Editing a minibinder against an HTH marR-type domain-containing protein

The target is an HTH marR-type domain-containing protein from Bacteroidota.

Target sequence: MENFCRMKELYRIVQQLELAVQQAHGLSVSECLTLCNIKNGTHSASELAENLSQSKSRISKILSGLEKKGLIQRKFDEKDKRKTIFAFTLLGKAKAAEVEQSTVDFPDVQINCKS

Starting binder: SFPKFLHKNLKQLQFLRKFGKKLLEFDEIEDELSEEELEEAEAFFEEADAALEVGFNVDDDEVDEDELYLKNFDYDDFYDAFEKWLAKAKAKRQ

Structure prediction before any mutation:
């Protein structure tokens, strides 16, 4: 079961990455990815759900968390007032820049597992 | 950069977060599985490992023809197939 052991090790590394990101930035990996997508021009929940391969329910939770942290704010699209878009606050812009310059290190994913 | 790493590897990271939980479920029943079932499970793990290896370690512009299918690997279809396989294996142990 060598490949099973490698899969478990990769999962453990992803968990370690989540902890490191939380410690460094106060964000989950999913929250960091969401900020990066907003920085790159993705502003609606539907587009974020598609780009991050997440359900609309999951994206709504992530966006609510970022909004509660004061990093993003809801706006209505001027051309379609039924459409909610998300934009950075001043704090969110600073946090996105912090994430951009992050020194969080991700180990080489080539893993020797000696089961 | 860190954001480029996250963006490049998004599918692999999301897959591992989901699939890792199923690995824990598999681990709970592994000792009860037949040799044939263990071989079937290892085939799933070999395929996932190969796809993740290429996904994490091979840049898009460096992919050769033999690696292209692994670079375009459908993690959602794979997850669904493994989840169904695992559900059947668990059902045999009721």
């Amino acid at each position: 079961m060598e490949n099973f052991c490698r899969m478990k090790e990769l999962y453990r590394i992803v968990q370690q990455l989540e902890l490191a990101v939380q410690q460094a930035h106060g964000l989950s990996v999913s929250e960091c990815l969401t900020l990066c997508n907003i920085k790159n021009g993705t502003h609606s929940a539907s587009e974020l759900a598609e780009n991050l391969s997440q359900s609309k329910s999951r994206i709504s939770k992530i966006l609510s968390g970022l909004e509660k942290k004061g990093l993003i704010q809801r706006k209505f699209d001027e051309k379609d007032k039924r459409k909610t878009i998300f934009a950075f606050t001043l704090l969110g812009k600073a946090k996105a820049a912090e994430v951009e310059q992050s020194t969080v290190d991700f180990p080489d994913v080539q893993i020797n597992c000696k089961s | 950069s860190f954001p480029k790493f996250l963006h490049k590897n998004l599918k692999q990271l999301q897959f591992l977060r989901k699939f890792g939980k199923k690995l824990l479920e598999f681990d709970e029943i592994e000792d009860e599985l037949s040799e044939e079932e263990l071989e079937e499970a290892e085939a799933f793990f070999e395929e996932a490992d190969a796809a993740l290896e290429v996904g994490f370690n091979v840049d898009d512009d460096e992919v050769d023809e033999d690696e292209l299918y692994l670079k375009n690997f459908d993690y959602d279809d794979f997850y669904d197939a493994f989840e169904k396989w695992l559900a059947k294996a668990k059902a045999k142990r009721q």

All structures and binding outcomes here are computed predictions, and none has been measured in an experiment.

Round 1. The binder takes two edits in its first helix, F2W and G20E. Phe2 sits against the target's Val21, Val99, Ser102 and Val104, while Gly20 only grazes target Tyr11. The pair ranks far worse than the starting design, which remains the baseline. Trp2 keeps the valine contacts, reaches target Cys32 and hydrogen bonds to Ser102. Glu20 packs against and hydrogen bonds to target Tyr11, which binder Leu24 no longer covers. The new contacts look reasonable and don't explain so large a drop. Either bigger side chain might be a poor fit, but their effects can't be separated.

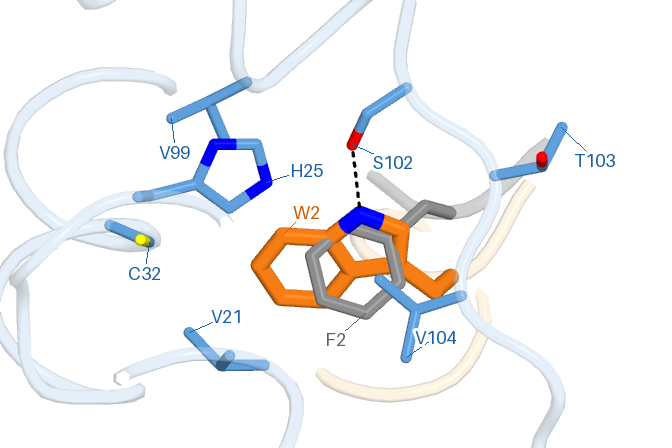
F2W among target Val21, Cys32, Val99, Ser102 and Val104, with the old side chain in gray, the new one in orange and target residues in blue. In every panel, a dashed line is a polar contact in that particular model; a bond that most other predictions lack is treated as absent in the text.

Round 2. L23I and E30D are both conservative edits in helix 1. Leu23 rests on the target's Phe4, Met7 and Lys8, and Glu30 lies at the fringe of target Met1 and Phe4. Predicted binding is about the same, so neither edit is kept. Ile23 meets the same partners, and Asp30 just brushes Phe4. This patch seems to accept either branching pattern in a hydrophobic side chain of this size.

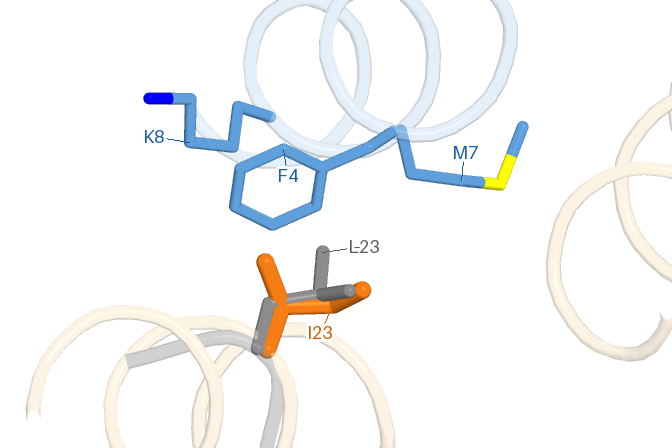
L23I beside target Phe4, Met7 and Lys8.

Round 3. H7Q in helix 1 comes with D49I in helix 2. His7 makes only marginal contact with target Leu33. Asp49 lies against the target's Asn3, Arg6 and Met7 and forms a salt bridge with that arginine. The variant outperforms the baseline in silico, and both edits carry forward. Gln7 settles onto Leu33 and hydrogen bonds to target Asn37 and the backbone of Asn51. Ile49 gives up the salt bridge but keeps the same neighbours, while binder Glu30, Leu38 and Ala48 gain contact with target Phe4, Met1 and Met7, respectively. Glutamine's flexible amide may reach partners that histidine cannot, and isoleucine may suit the nonpolar surface around Met7. Either or both could account for the gain.

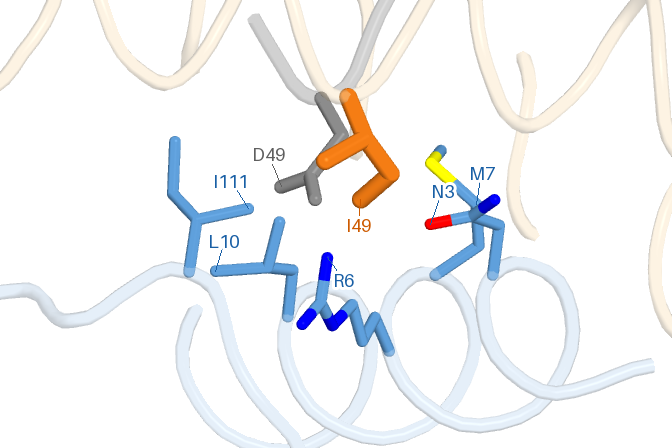
D49I with target Asn3, Arg6, Met7, Leu10 and Ile111.

Round 4. P3I replaces a proline near the start of helix 1 that touches the target's Cys36, Val99 and Glu100. The design ranks level with the baseline, and proline stays. Ile3 retains only Cys36, while further along the helix binder Gln14 picks up a hydrogen bond to target Gln54. The lost contacts may be worth little, or the new bond may offset them.

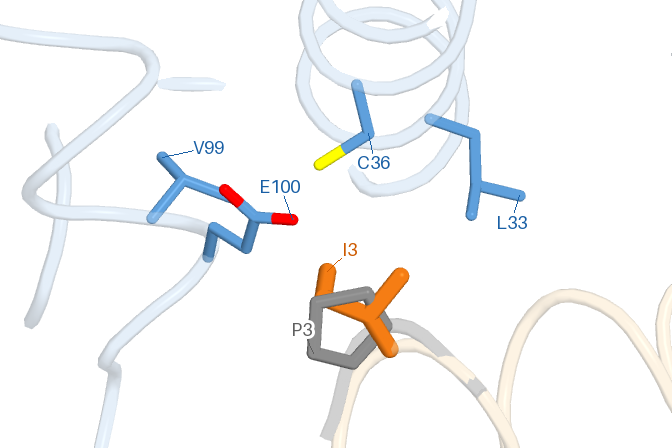
P3I near target Leu33, Cys36, Val99 and Glu100.

Round 5. L38H changes a helix 2 leucine that leans on target Met1. Expected affinity hardly moves, and the edit is dropped. His38 also leans on Met1. Binder Glu42 gains a hydrogen bond to the backbone of target Phe4, while binder Glu30 loses its contact with that residue. A site at the very end of the target chain is probably open enough to take a more polar side chain.

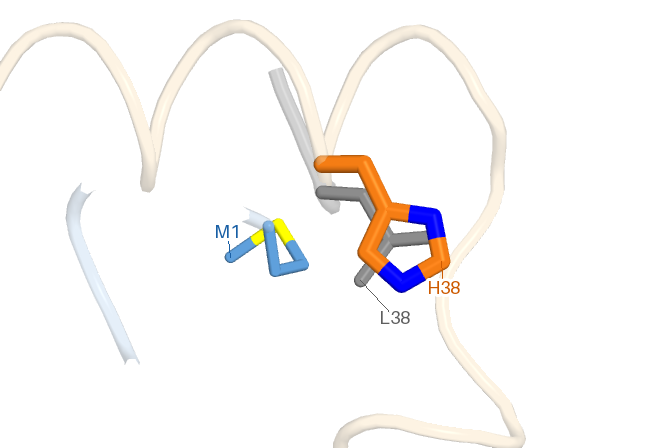
L38H next to target Met1.

Round 6. The edits are S1A and F56R. Ser1, at the binder's N terminus, has no stable partner, and Phe56 in helix 2 sits on target Ile111. This design is predicted to bind more weakly and is set aside. Ala1 is no more engaged than the serine, and Arg56 only skims target Val109. Binder Arg17 adds packing against target Val14 and Glu18, but binder Leu38 leaves Met1. The likeliest cost is swapping an aromatic ring for a charge beside hydrophobic target residues, although S1A can't be excluded.

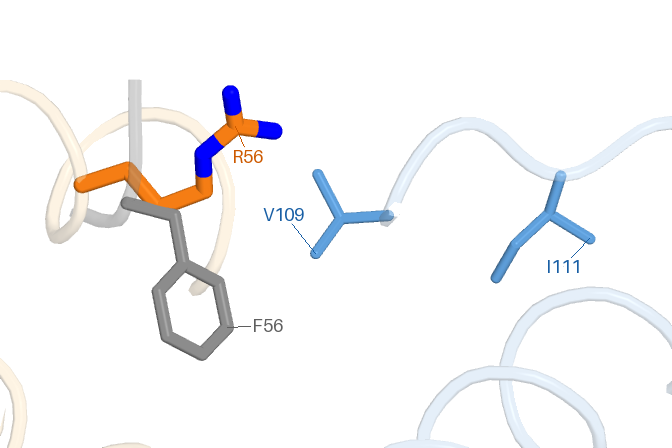
F56R alongside target Val109 and Ile111.

Round 7. Helix 2 receives E42D and E53F. Glu42 lies against target Met1 and Asn3, hydrogen bonding to both the side chain and the backbone of Asn3. Glu53 makes glancing contact with target Arg6 and Ile111. The ranking is essentially unchanged, and the baseline stands. Asp42 still packs against Asn3 and bonds to its side chain, but loses Met1 and the backbone bond. Phe53 finds no lasting partner. A shorter acid appears adequate at position 42, at least in this pairing.

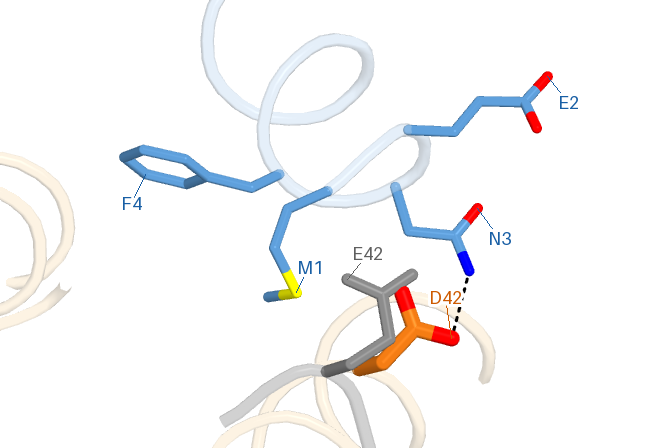
E42D with target Met1, Glu2, Asn3 and Phe4.

Round 8. E42T revisits that position, this time with F15L in helix 1. Glu42 holds target Met1 and Asn3 as before, and Phe15 is just within reach of target Met7. Together the edits are expected to reduce affinity sharply, and both are discarded. Thr42 touches Asn3 without hydrogen bonding, and Leu15 has no consistent contact. Binder Gln7 also loses its bond to the backbone of target Asn51, though binder Arg17 gains one to target Ser30. Since aspartate keeps a bond to Asn3 and is tolerated, losing that polar link altogether is a plausible cause. Phe15 could also have a structural role.

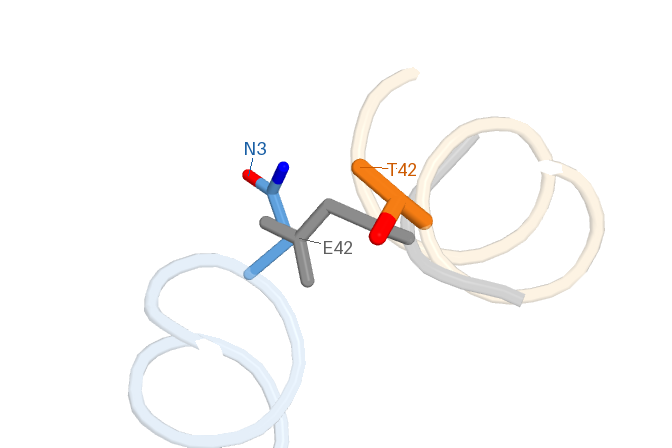
E42T at target Asn3, with the old binder laid onto the new pose.

Round 9. F5R and K21P both fall in helix 1. Phe5 covers the target's Phe106 and Val109, while Lys21 scarcely meets target Tyr11. The combination is predicted to boost binding and becomes the baseline. Arg5 stays on Phe106, and binder Leu6, Asn9 and Leu13 now join it around that ring. Pro21 packs against Tyr11 as binder Leu24 lets go of it, and binder Leu10 and Leu38 lose target Leu33 and Met1, respectively. Proline within a helix is usually disruptive, but here a local bend might seat the helix better. Arginine's long aliphatic stem can also lie along an aromatic ring. Neither edit is tested alone, so the credit belongs to the pair.

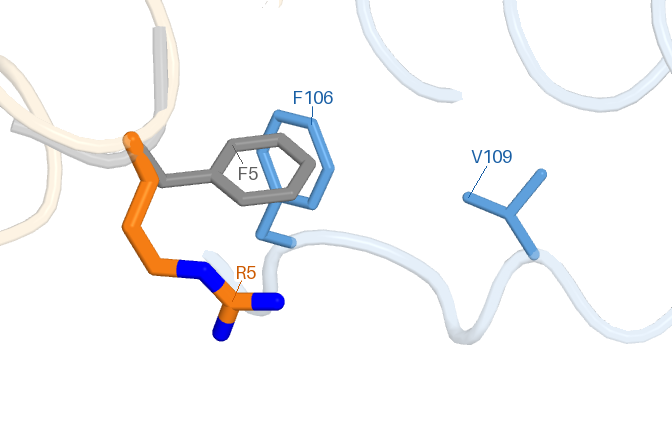
F5R beside target Phe106 and Val109.

Round 10. E46Q removes the charge from a helix 2 residue that only brushes target Asn3. The variant performs on a par with the baseline in silico and is not adopted. Gln46 is just as peripheral, which suggests that the charge contributes little to the interface.

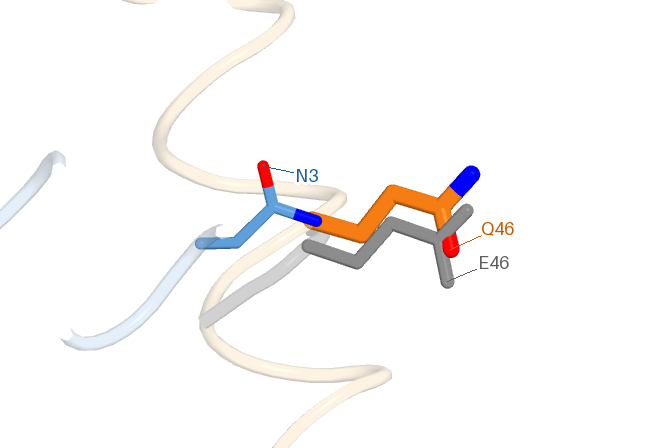
E46Q near target Asn3.

Round 11. L24D puts an acid in place of a helix 1 leucine that now has only faint contact with target Tyr11. Predicted affinity holds steady, so leucine remains. Asp24 forms a salt bridge with target Lys8, and binder Leu23 packs against the same lysine. Meanwhile binder Leu13 loses target Phe106, and binder Glu42 loses its bond to the Asn3 backbone. These changes may cancel out, and a surface salt bridge often adds little because both charges are already well served by water.

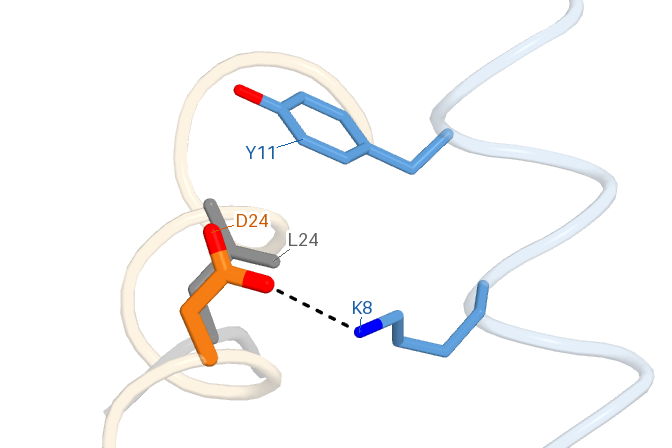
L24D with target Lys8 and Tyr11.

Round 12. E46R and E53T replace two acids in helix 2. Glu46 is at the edge of target Asn3, and in this baseline Glu53 forms a salt bridge with target Arg6. The design ranks about the same, and neither edit carries forward. Arg46 remains marginal, while Thr53 trades the salt bridge for contact with target Cys113. Taken with rounds 7 and 10, this suggests that neither position needs a negative charge.

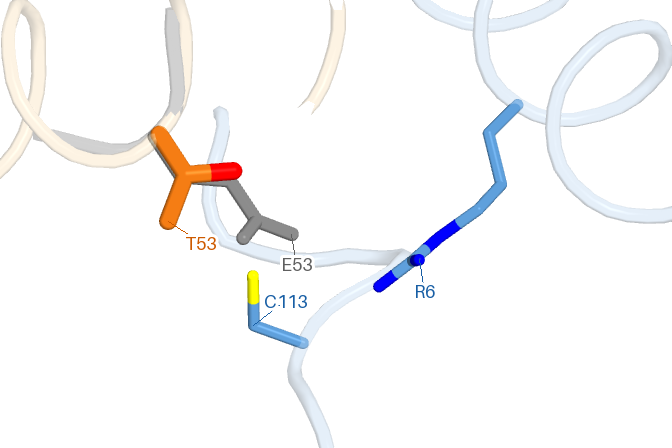
E53T with target Arg6 and Cys113.

Round 13. L16V and F26T shrink two helix 1 side chains. Leu16 sits on the target's Leu10 and Val14, and Phe26 on its Met1 and Phe4. The variant underperforms in silico, leaving the baseline in place. Val16 keeps both partners and adds target Tyr11, whereas Thr26 holds only Phe4. Nearby, binder Asp27 comes off Phe4 and binder Phe45 comes off Met1. Thinner packing around the target's N terminus is a likely cause. Both new residues are also beta-branched, which tends to make a helix less stable.

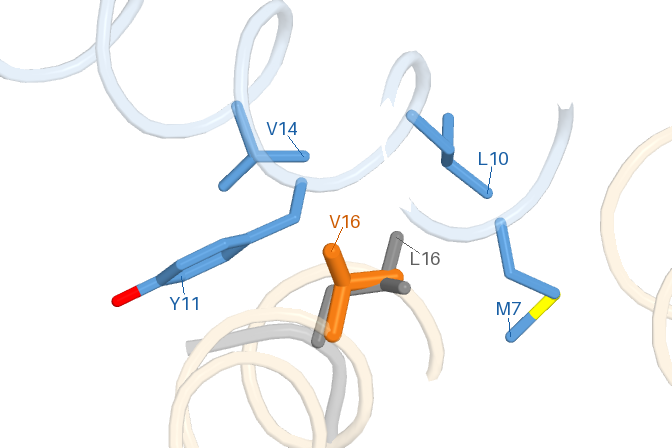
L16V among target Met7, Leu10, Tyr11 and Val14.

Round 14. Q14R and L16F enlarge two residues in the middle of helix 1. Gln14 hydrogen bonds to the backbone of target Leu52, and Leu16 again starts on target Leu10 and Val14. The pair is predicted to diminish binding and is not kept. Arg14 shifts to target Ser53, packing against it and bonding to its backbone. Phe16 spreads across target Met7, Leu10, Tyr11 and Val14, but binder Leu13 exchanges target Leu17 and Phe106 for Val14, and binder Pro21 loses Tyr11. The ring may gain its contacts at its neighbours' expense, though the arginine could contribute too.

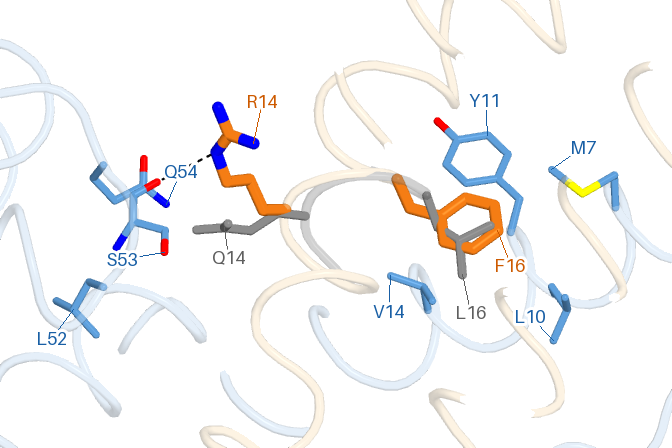
L16F and Q14R with target Met7, Leu10, Tyr11, Val14, Leu52 and Ser53.

Round 15. L13M and L52F alter a leucine on each binder helix. Leu13 touches target Leu17 and Phe106, and the binder's Leu52 touches target Met7 and Leu10. The result ranks worse, so both leucines stay. Met13 meets target Val14, Leu17 and Val29 but leaves Phe106, and Phe52 keeps Leu10 but leaves Met7. Binder Gln14 switches its hydrogen bond from the backbone of target Leu52 to Gln54. A poorer hydrophobic fit at either site is plausible. Position 13 also loses Phe106 in round 11 with no net penalty, so that loss alone is a weak explanation.

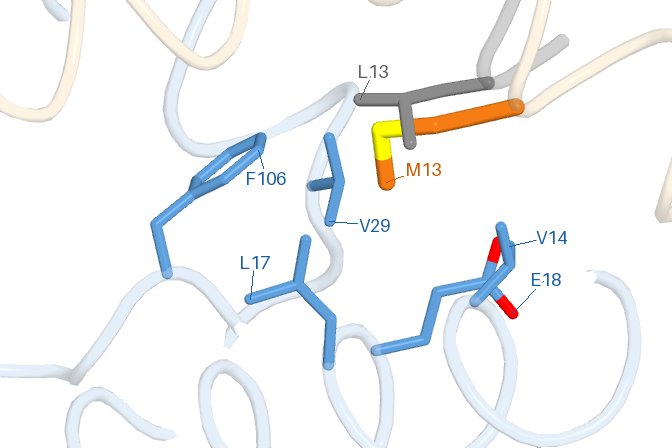
L13M surrounded by target Val14, Leu17, Glu18, Val29 and Phe106.

Round 16. L10F enlarges the binder's Leu10, a helix 1 residue resting on target Leu52. There is no appreciable change in predicted binding, and the baseline is retained. Phe10 reaches the target's Val29, Ser30, Leu33 and Gln54 as well as Leu52. Binder Gln14 moves its hydrogen bond to Ser30, while binder Phe2 and Pro3 lose target Leu17 and Val99, respectively. There seems to be room for a ring, but the adjustments around it may use up any benefit.

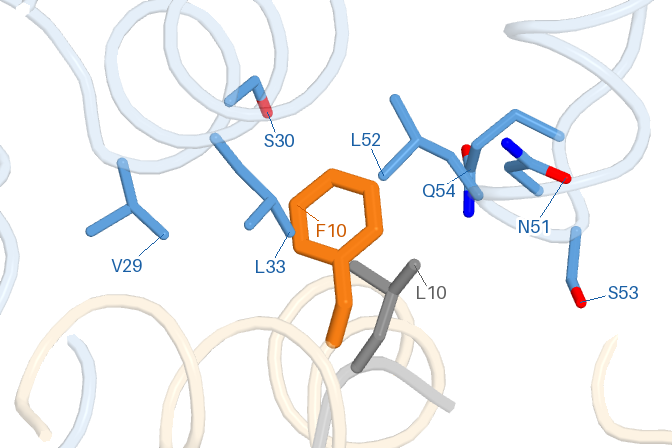
L10F facing target Val29, Ser30, Leu33, Leu52 and Gln54.

Round 17. Q7K is combined with E42D. Gln7 lies on target Leu33 and hydrogen bonds to Asn37 and the Asn51 backbone, while Glu42 engages target Met1 and Asn3. Weaker binding is predicted, and the edits are dropped. Lys7 makes neither hydrogen bond and hardly reaches Leu33. Asp42 keeps both neighbours and the bond to the Asn3 side chain, losing the one to its backbone. Because E42D is tolerated in round 7, suspicion falls on the lysine, which cannot both donate and accept hydrogen bonds as an amide does. That earlier round has a different baseline and partner edit, so the comparison is only suggestive.

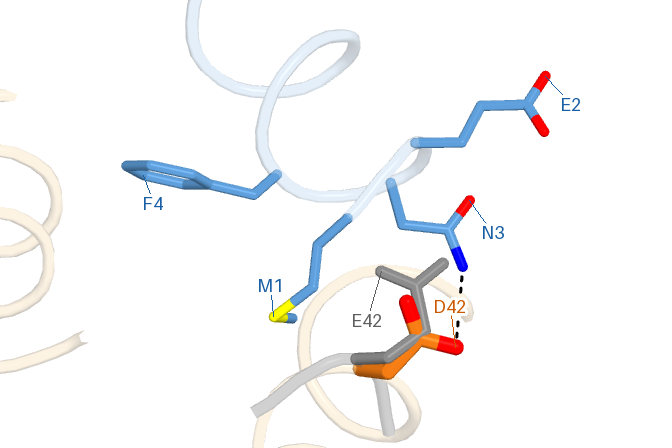
E42D beside target Met1, Glu2, Asn3 and Phe4.

Round 18. D27E lengthens a helix 1 acid that sits against target Phe4 and forms a salt bridge with target Lys8. The two versions rank about equally, and aspartate stays. Glu27 reproduces both interactions, presumably because the flexible lysine can accommodate either length.

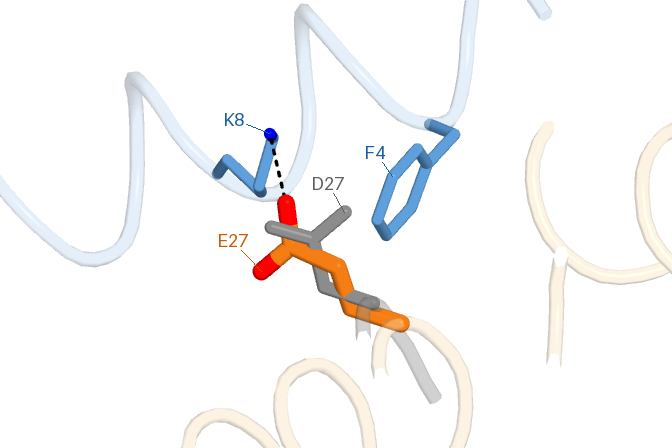
D27E with target Phe4 and Lys8.

Round 19. L6A trims a helix 1 leucine that contacts the target's Val29, Leu33 and Phe106. The variant is predicted to bind more tightly and becomes the baseline. Ala6 gives up Val29 but still touches Leu33 and Phe106. The backbone of binder Ser1 now hydrogen bonds to target Asp105, and binder Phe2 gains target Cys32 plus a backbone-to-backbone hydrogen bond with Val104. Binder Phe2, Pro3 and Asn9 lose target Leu17, Glu100 and Phe106, respectively. As this edit comes alone, the gain can be assigned to it. The smaller side chain probably lets the binder's N terminus settle closer to the target loop.

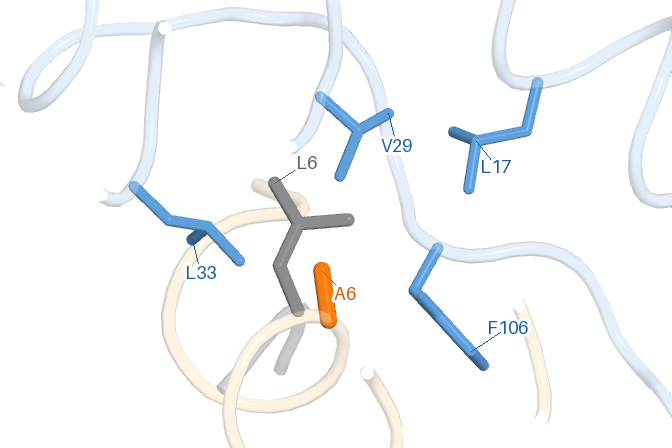
L6A among target Leu17, Val29, Leu33 and Phe106.

The best design overall is the one from round 19. It carries F5R, L6A, H7Q, K21P and D49I, ranks far better than the starting binder, and has a confidently predicted interface.

Final binder: SFPKRAQKNLKQLQFLRKFGPKLLEFDEIEDELSEEELEEAEAFFEEAIAALEVGFNVDDDEVDEDELYLKNFDYDDFYDAFEKWLAKAKAKRQ

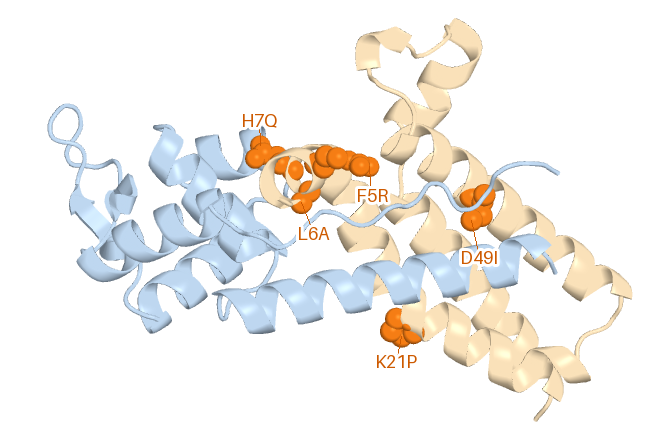
The whole final complex, with the target in pale blue, the binder in pale orange and the side chains that differ from the start as orange spheres.

For this target, the predictions favor a long hydrophobic binder face with a few well-placed polar groups. At the start of helix 1, Phe2 sits among the target's Val21, Cys32, Val104 and Phe106, and alanine is preferred to leucine at position 6, apparently making room for backbone hydrogen bonds to the target loop. Arg5 and Pro21 are favored as a pair. Position 7 suits a glutamine that can bond to target Asn37 and the Asn51 backbone. In the middle of the interface, medium-sized aliphatic residues fare best, with leucines at binder positions 13, 16 and 52 covering target Met7, Leu10, Val14 and Phe106. Binder Gln14 and Arg17 add polar links to target Gln54 and Glu18.

Around the target's Met1, Phe4 and Met7, the favored design supplies nonpolar cover from Phe19, Leu23, Phe26, Phe45 and Ile49, although Phe19 and Phe45, like Arg17, are never varied. The predictions also favor an acid at binder position 42 that hydrogen bonds to target Asn3, and a hydrophobic ring at position 56 near target Val109. Binder positions 3, 10, 24, 27, 30, 38, 46 and 53 tolerate the substitutions tried without a predicted gain.

The clearest combinations to avoid are F2W with G20E and F15L with E42T. The predictions also disfavor designs that put lysine at 7 or arginine at 56, resize Leu16 alongside Q14R or F26T, or replace binder Leu13 and Leu52 with methionine and phenylalanine. All of these warnings rest on paired edits. Neither extra bulk nor an extra salt bridge reliably improves predicted binding here, so judge each side chain by how it lets the rest of the helix sit.